Client: The target is the arsenical resistance operon transcriptional repressor ArsD from unclassified Chloroflexota, possibly one domain of it: MNPTIRVTVIDDSQAEKCEGRCGLDLSRRETFISAAEALDRLFAGRVQLQYHELSDPQVGASYPDIAQKVATGSLALPLLLVNGKVRISGYFDIDLMQRVIQTEMEIEEP

The starting nanobody, numbered sequentially along its chain, is: QVQLQESGGGLVQAGSSLRLACAATGSSFIFFAIGWYRQAPGKQRGMVAIIRISGITNYADSVKGRFTISRDNAKNTVYLQMNSLKPEDTATYYCHARTGPWSPDPDEPLDYWGQGTQVTVSS

Consultant: All the structures and binding outcomes here come from prediction, not measurement.

Client: What happens with F29→L in CDR1, plus G100→L and P101→Y in CDR3?

Consultant: This variant scores far below the parent, our best design so far, and has no reliable docked arrangement. In the parent, F29 makes a backbone hydrogen bond to target R29, while G100 grazes target Q48 and P101 grazes Q50 and Y51. Two bulkier residues may crowd that target strand, but the three edits cannot be separated.

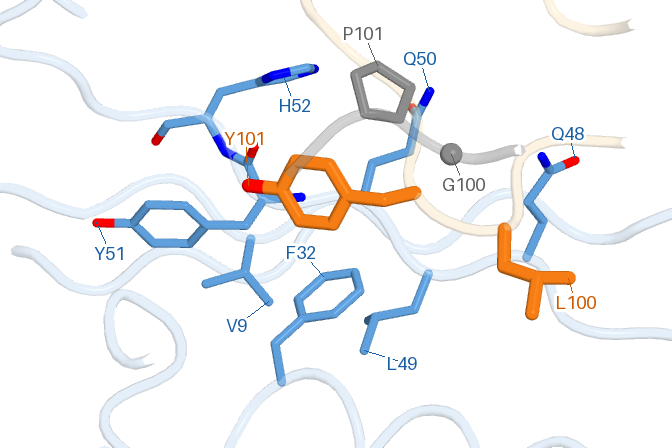
P101→Y and G100→L overlaid on the parent's pose near target F32, Q48 and Y51, with old side chains gray, new ones orange and target residues blue. Only one of the repeated predictions is pictured each time, with dashes for its possible hydrogen bonds; the description keeps to bonds found in a majority of the models.

Client: And P101→L alone?

Consultant: The predicted effect is strongly negative, with no dependable pose. Proline only brushes target Q50 and Y51, so I suspect its main job is to restrain the CDR3 backbone, which leucine cannot do.

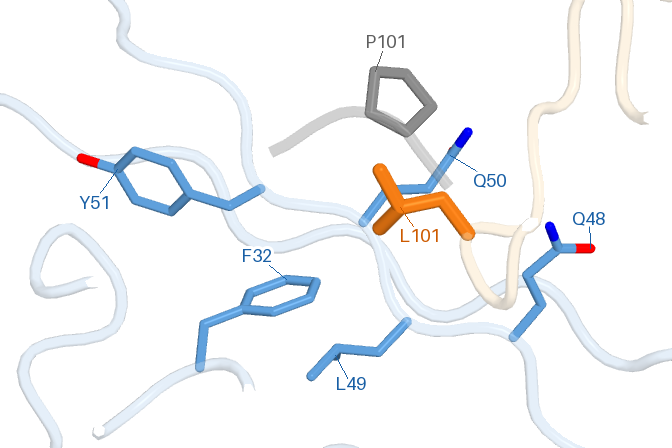
P101→L overlaid on the parent's pose near target Q50 and Y51.

Client: What about I30→F in CDR1, with S103→I and D105→E in CDR3?

Consultant: The modelled interaction gets much weaker, and the binder's placement becomes uncertain. I30 rests against target R29 and F32, where an aromatic ring may not fit. S103 lightly touches the target's Y51 to E53, and D105 its Q58. Any of the edits could be responsible.

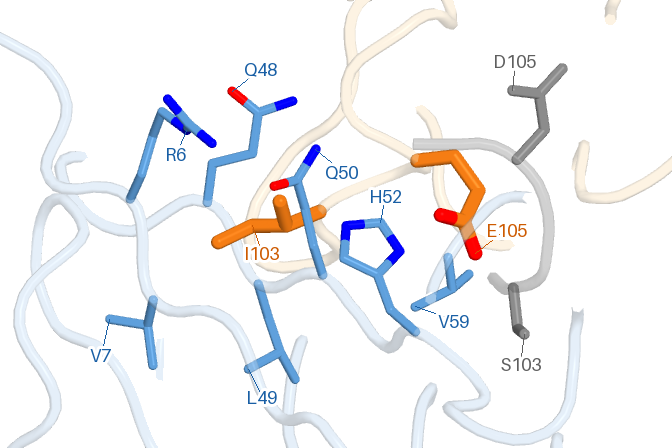
S103→I and D105→E overlaid on the parent's pose near target Q48, Q50 and H52.

Client: How does S54→R in CDR2 fare?

Consultant: It is computed to be highly unfavorable, leaving no credible pose. Serine hydrogen-bonds to target D40 through both backbone and side chain, and lies against R41. Arginine might seem a good partner for D40, but it is probably too long for this close fit and brings positive charge beside R41.

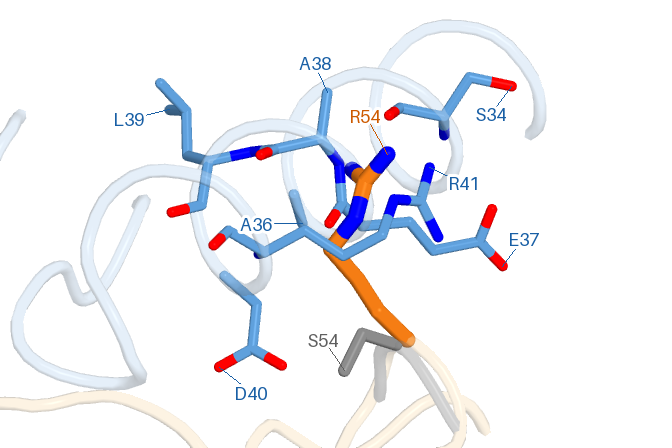
S54→R overlaid on the parent's pose near target E37, D40 and R41.

Client: What does D107→E in CDR3 do?

Consultant: It scores about level with the parent, which we keep. Aspartate has no consistent target contact, and the longer glutamate just reaches target S62. Keeping the same charge at the rim apparently changes little.

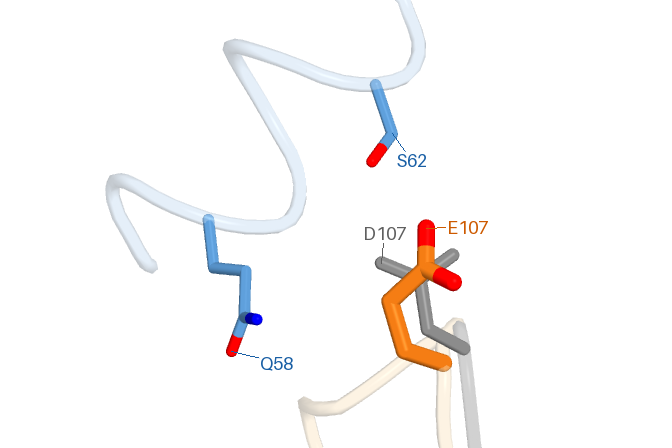
D107→E with target Q58 and S62.

Client: How about R52→E in CDR2 with L110→S in CDR3?

Consultant: The predicted effect is heavily negative, and no trustworthy pose emerges. R52 forms a salt bridge with target D40 and lies along A44 and G45, so glutamate would turn attraction into repulsion. That is a plausible cause, though L110, which skims target Q48, changes too.

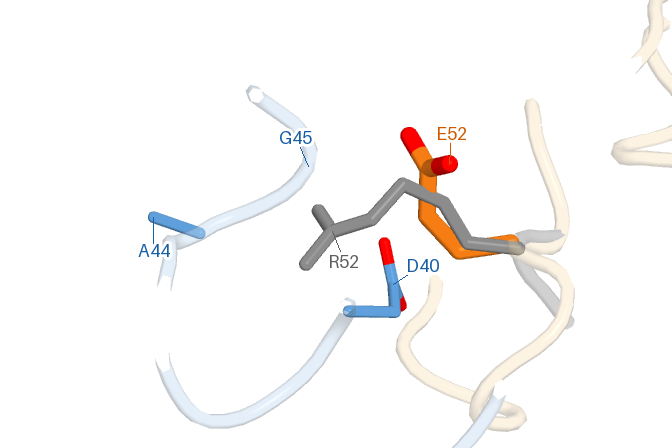
R52→E overlaid on the parent's pose near target D40, A44 and G45.

Client: And R52→Y by itself?

Consultant: This scores far below the parent, again without a settled pose. Tyrosine offers bulk and a hydroxyl but cannot make the salt bridge to target D40. Both replacements remove the positive charge, suggesting that the charge matters here.

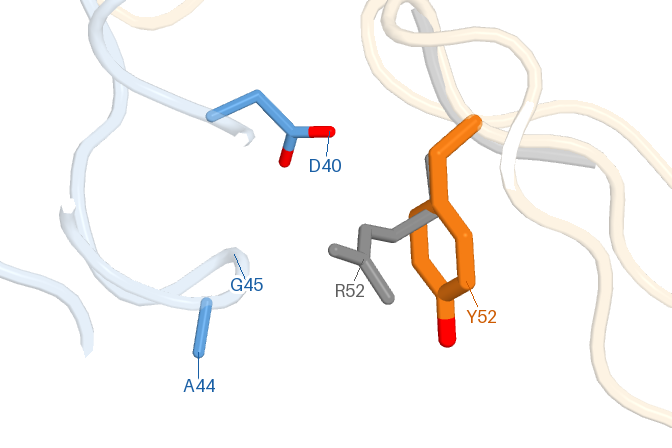
R52→Y overlaid on the parent's pose near target D40, A44 and G45.

Client: What comes of S103→R in CDR3?

Consultant: The modelled interaction gets stronger, and this variant becomes the parent. Serine only skims target Y51, H52 and E53, whereas arginine lies against Y51 and hydrogen-bonds to the backbone of S27. Its reach seems to outweigh the loss of a hydrogen bond from binder W102 to the target's L26 backbone.

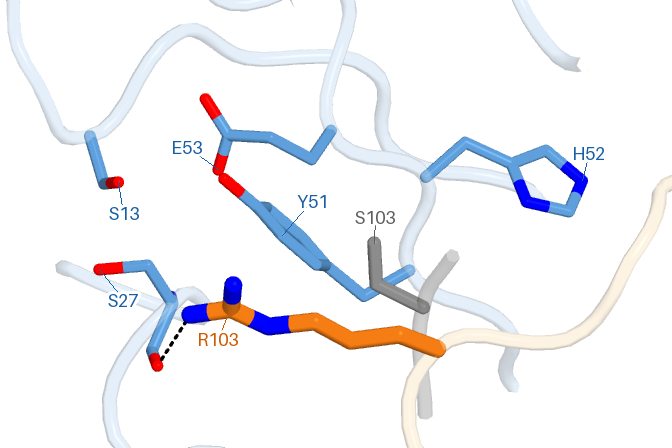
S103→R with target S27, Y51 and E53.

Client: What about R98→E and P106→I, both in CDR3?

Consultant: The pair is computed to be unfavorable, so we drop it. R98 hydrogen-bonds to target T4 and the G45 backbone and leans on Q48, while glutamate holds no lasting contact. At 106, isoleucine keeps target H52 and S62 and trades Y63 for Q58 and V59. Binder W102 regains its bond to L26, but R52 slips off A44. Losing arginine's contacts is a likely cost, though neither edit is isolated.

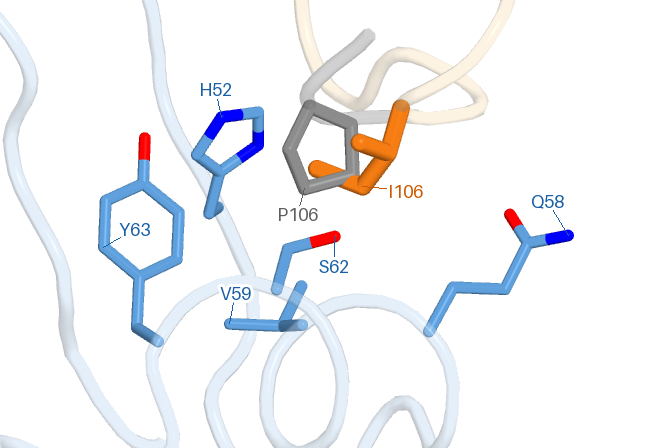
P106→I with target H52, Q58, V59, S62 and Y63.

Client: How do R103→G and L110→P work together?

Consultant: They score below the parent. Glycine makes a backbone-to-backbone hydrogen bond with target Y51, but gives up arginine's side-chain contact there and its bond to S27. Proline loses L110's contact with target R6. New contacts from binder F29, P101 and P104 to target R29, H52 and D56, respectively, apparently do not compensate.

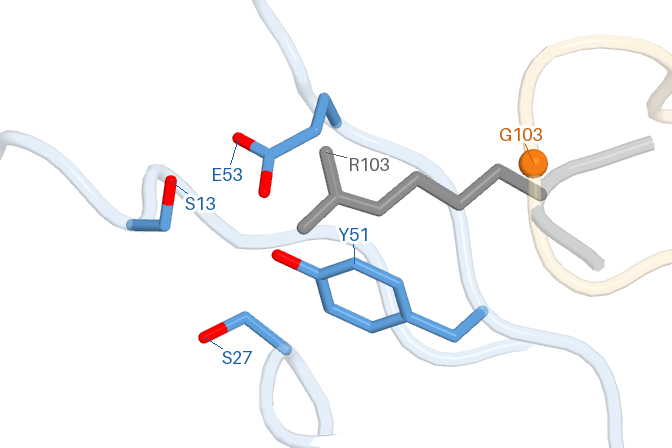
R103→G with target S27, Y51 and E53.

Client: And L110→P alone?

Consultant: The predicted effect is negative, so the previous loss need not come from glycine. Contact with target R6 disappears, as does binder R103's hydrogen bond to S27. That more distant change suggests proline alters how the whole loop sits.

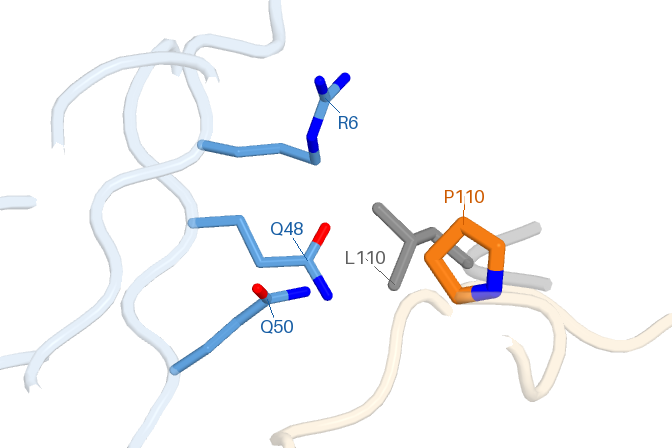
L110→P with target R6, Q48 and Q50.

Client: What does W102→F in CDR3 give?

Consultant: It is computed to be favorable and is carried forward alongside R103. Both rings nestle against target S27, R28, R29 and F32, and binder F29 recovers its backbone hydrogen bond to R29. The smaller ring may let CDR1 settle closer, though its own contacts do not explain the gain.

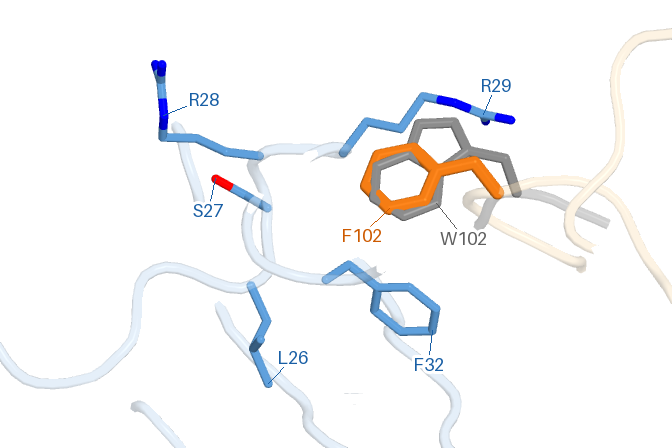
W102→F with target S27, R28, R29 and F32.

Client: What about R98→L with F102→I?

Consultant: The modelled interaction gets far weaker, with no well-defined pose. Leucine cannot make R98's hydrogen bond to target T4, and isoleucine lacks the flat ring that covers the target's S27 to R29 and F32. Either loss could matter.

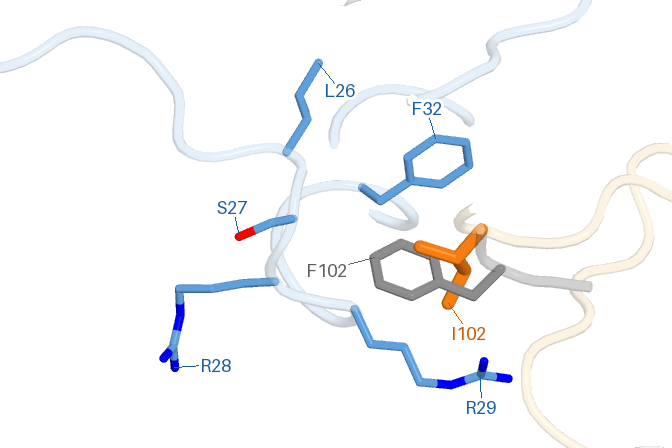
F102→I with target S27, R28, R29 and F32.

Client: How does G100→L do on its own?

Consultant: It scores far below the parent, and the docking becomes unreliable. Glycine has no persistent target contact here, so lost contacts do not explain it. This version of the loop may not accommodate a side chain at 100.

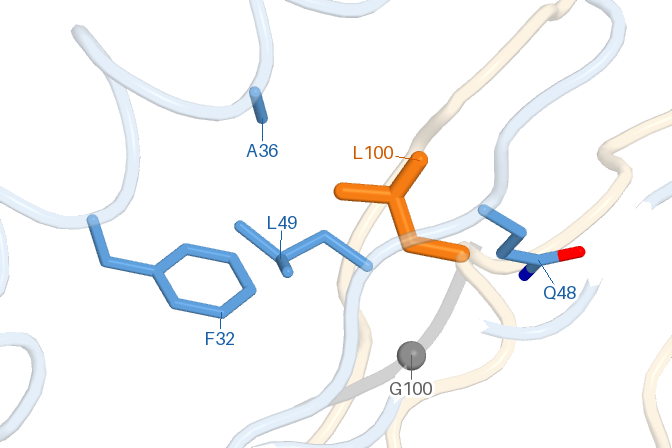
G100→L overlaid on the parent's pose near target F32, A36, Q48 and L49.

Client: And S54→D with F102→L?

Consultant: The predicted effect is sharply negative, without a convincing pose. Aspartate puts a negative charge where serine hydrogen-bonds to target D40, and leucine removes the aromatic ring next to target R29 and F32. Both are plausible costs, but they are not separated.

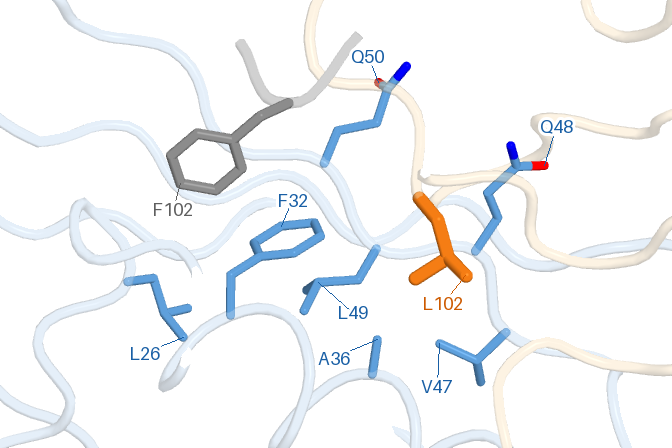
F102→L overlaid on the parent's pose near target L26 and F32.

Client: What happens with F29→Q and D105→R?

Consultant: This variant scores above the parent and replaces it. D105 sits close to the like-charged target D56; arginine removes that pairing and keeps contact with Q58. Glutamine at 29 loses the backbone bond to target R29 and only brushes it. Binder I56 and L110 gain contacts with target R41 and Q48, respectively. Relief of repulsion is my likeliest explanation, although the edits come together.

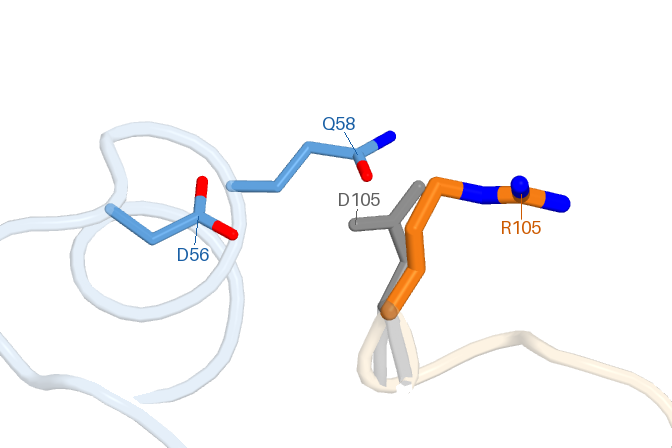
D105→R with target D56 and Q58.

Client: What about Q29→F, G100→L and F102→W?

Consultant: The modelled interaction gets stronger, making this the new parent. F29 restores the backbone bond to target R29, and L100 now rests against target F32 and Q48. W102 keeps the ring's contacts and adds a hydrogen bond to the L26 backbone. Binder S28 gains a hydrogen bond to R29, I30 reaches I33, and binder F32 leaves target F32 and meets G45. Meanwhile, R98 and R103 lose their bonds to target T4 and S27.

The earlier variant with G100→L as its only edit differs from this one just in having F102 and D105. So leucine seems to depend on W102, R105 or both.

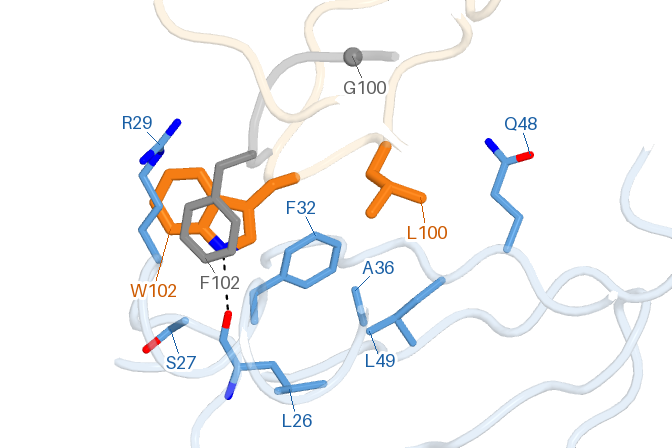
F102→W and G100→L with target L26, R29, F32 and Q48.

Client: And N58→E in CDR2, with W102→F and L110→P?

Consultant: Together they are computed to be very unfavorable, with no reliable pose, and the parent stays. N58 has no regular target contact, and L110 only grazes target R6 and Q48. Phenylalanine cannot make W102's hydrogen bond to L26 and may suit L100 poorly, but proline at 110 also lowers the prediction on its own in an earlier parent. The cause remains open.

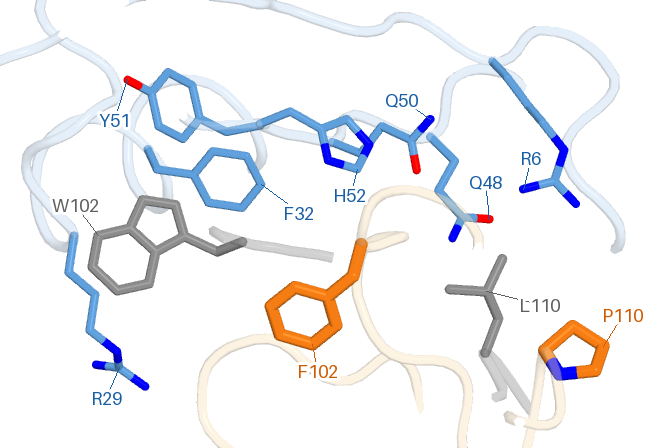
W102→F and L110→P overlaid on the parent's pose near target R6, R29, F32 and Q48.

Client: Which design is best overall?

Consultant: The one carrying G100→L, S103→R and D105→R, which scores far above the start and has a confidently predicted interface: QVQLQESGGGLVQAGSSLRLACAATGSSFIFFAIGWYRQAPGKQRGMVAIIRISGITNYADSVKGRFTISRDNAKNTVYLQMNSLKPEDTATYYCHARTLPWRPRPDEPLDYWGQGTQVTVSS

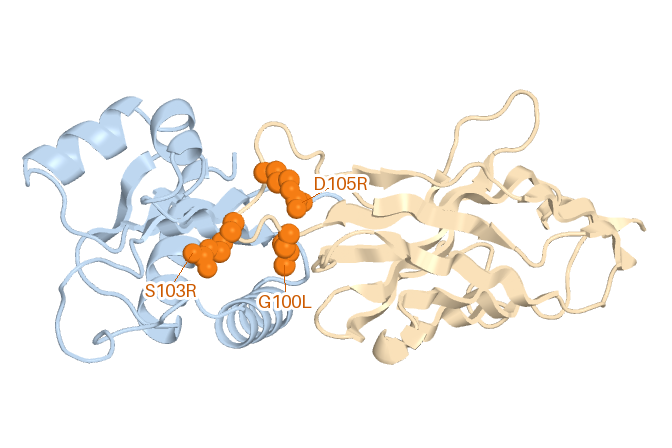
The final complex, with the target pale blue, the binder pale orange and side chains that differ from the start as orange spheres.

Client: So what does this target want from a binder?

Consultant: Around the target's D40, the predictions favor a positive arginine at binder position 52 and a small hydrogen-bonding serine at 54, with I53 lying against the same helix. Around target R29 and F32, they favor an aromatic ring at 102, with binder S28, F29 and I30 supplying hydrogen bonds and packing. Phenylalanine does better at 102 in one setting, while the best design pairs tryptophan with L100.

Along the target's Q48 to E53 strand, they favor proline at 101 and a long arginine at 103, both ending up backbone-bonded to Y51. More tentatively, they favor keeping R98, which hydrogen-bonds to Q48, and arginine over an acid at 105, near target D56.

The predictions disfavor tyrosine at 52, arginine at 54, leucine at 101 and proline at 110. Acids facing D40 and aliphatic residues at 102 also look risky, though they appear only alongside other edits. Leucine at 100 is favored only in suitable company, so an edit should be judged within the loop that carries it.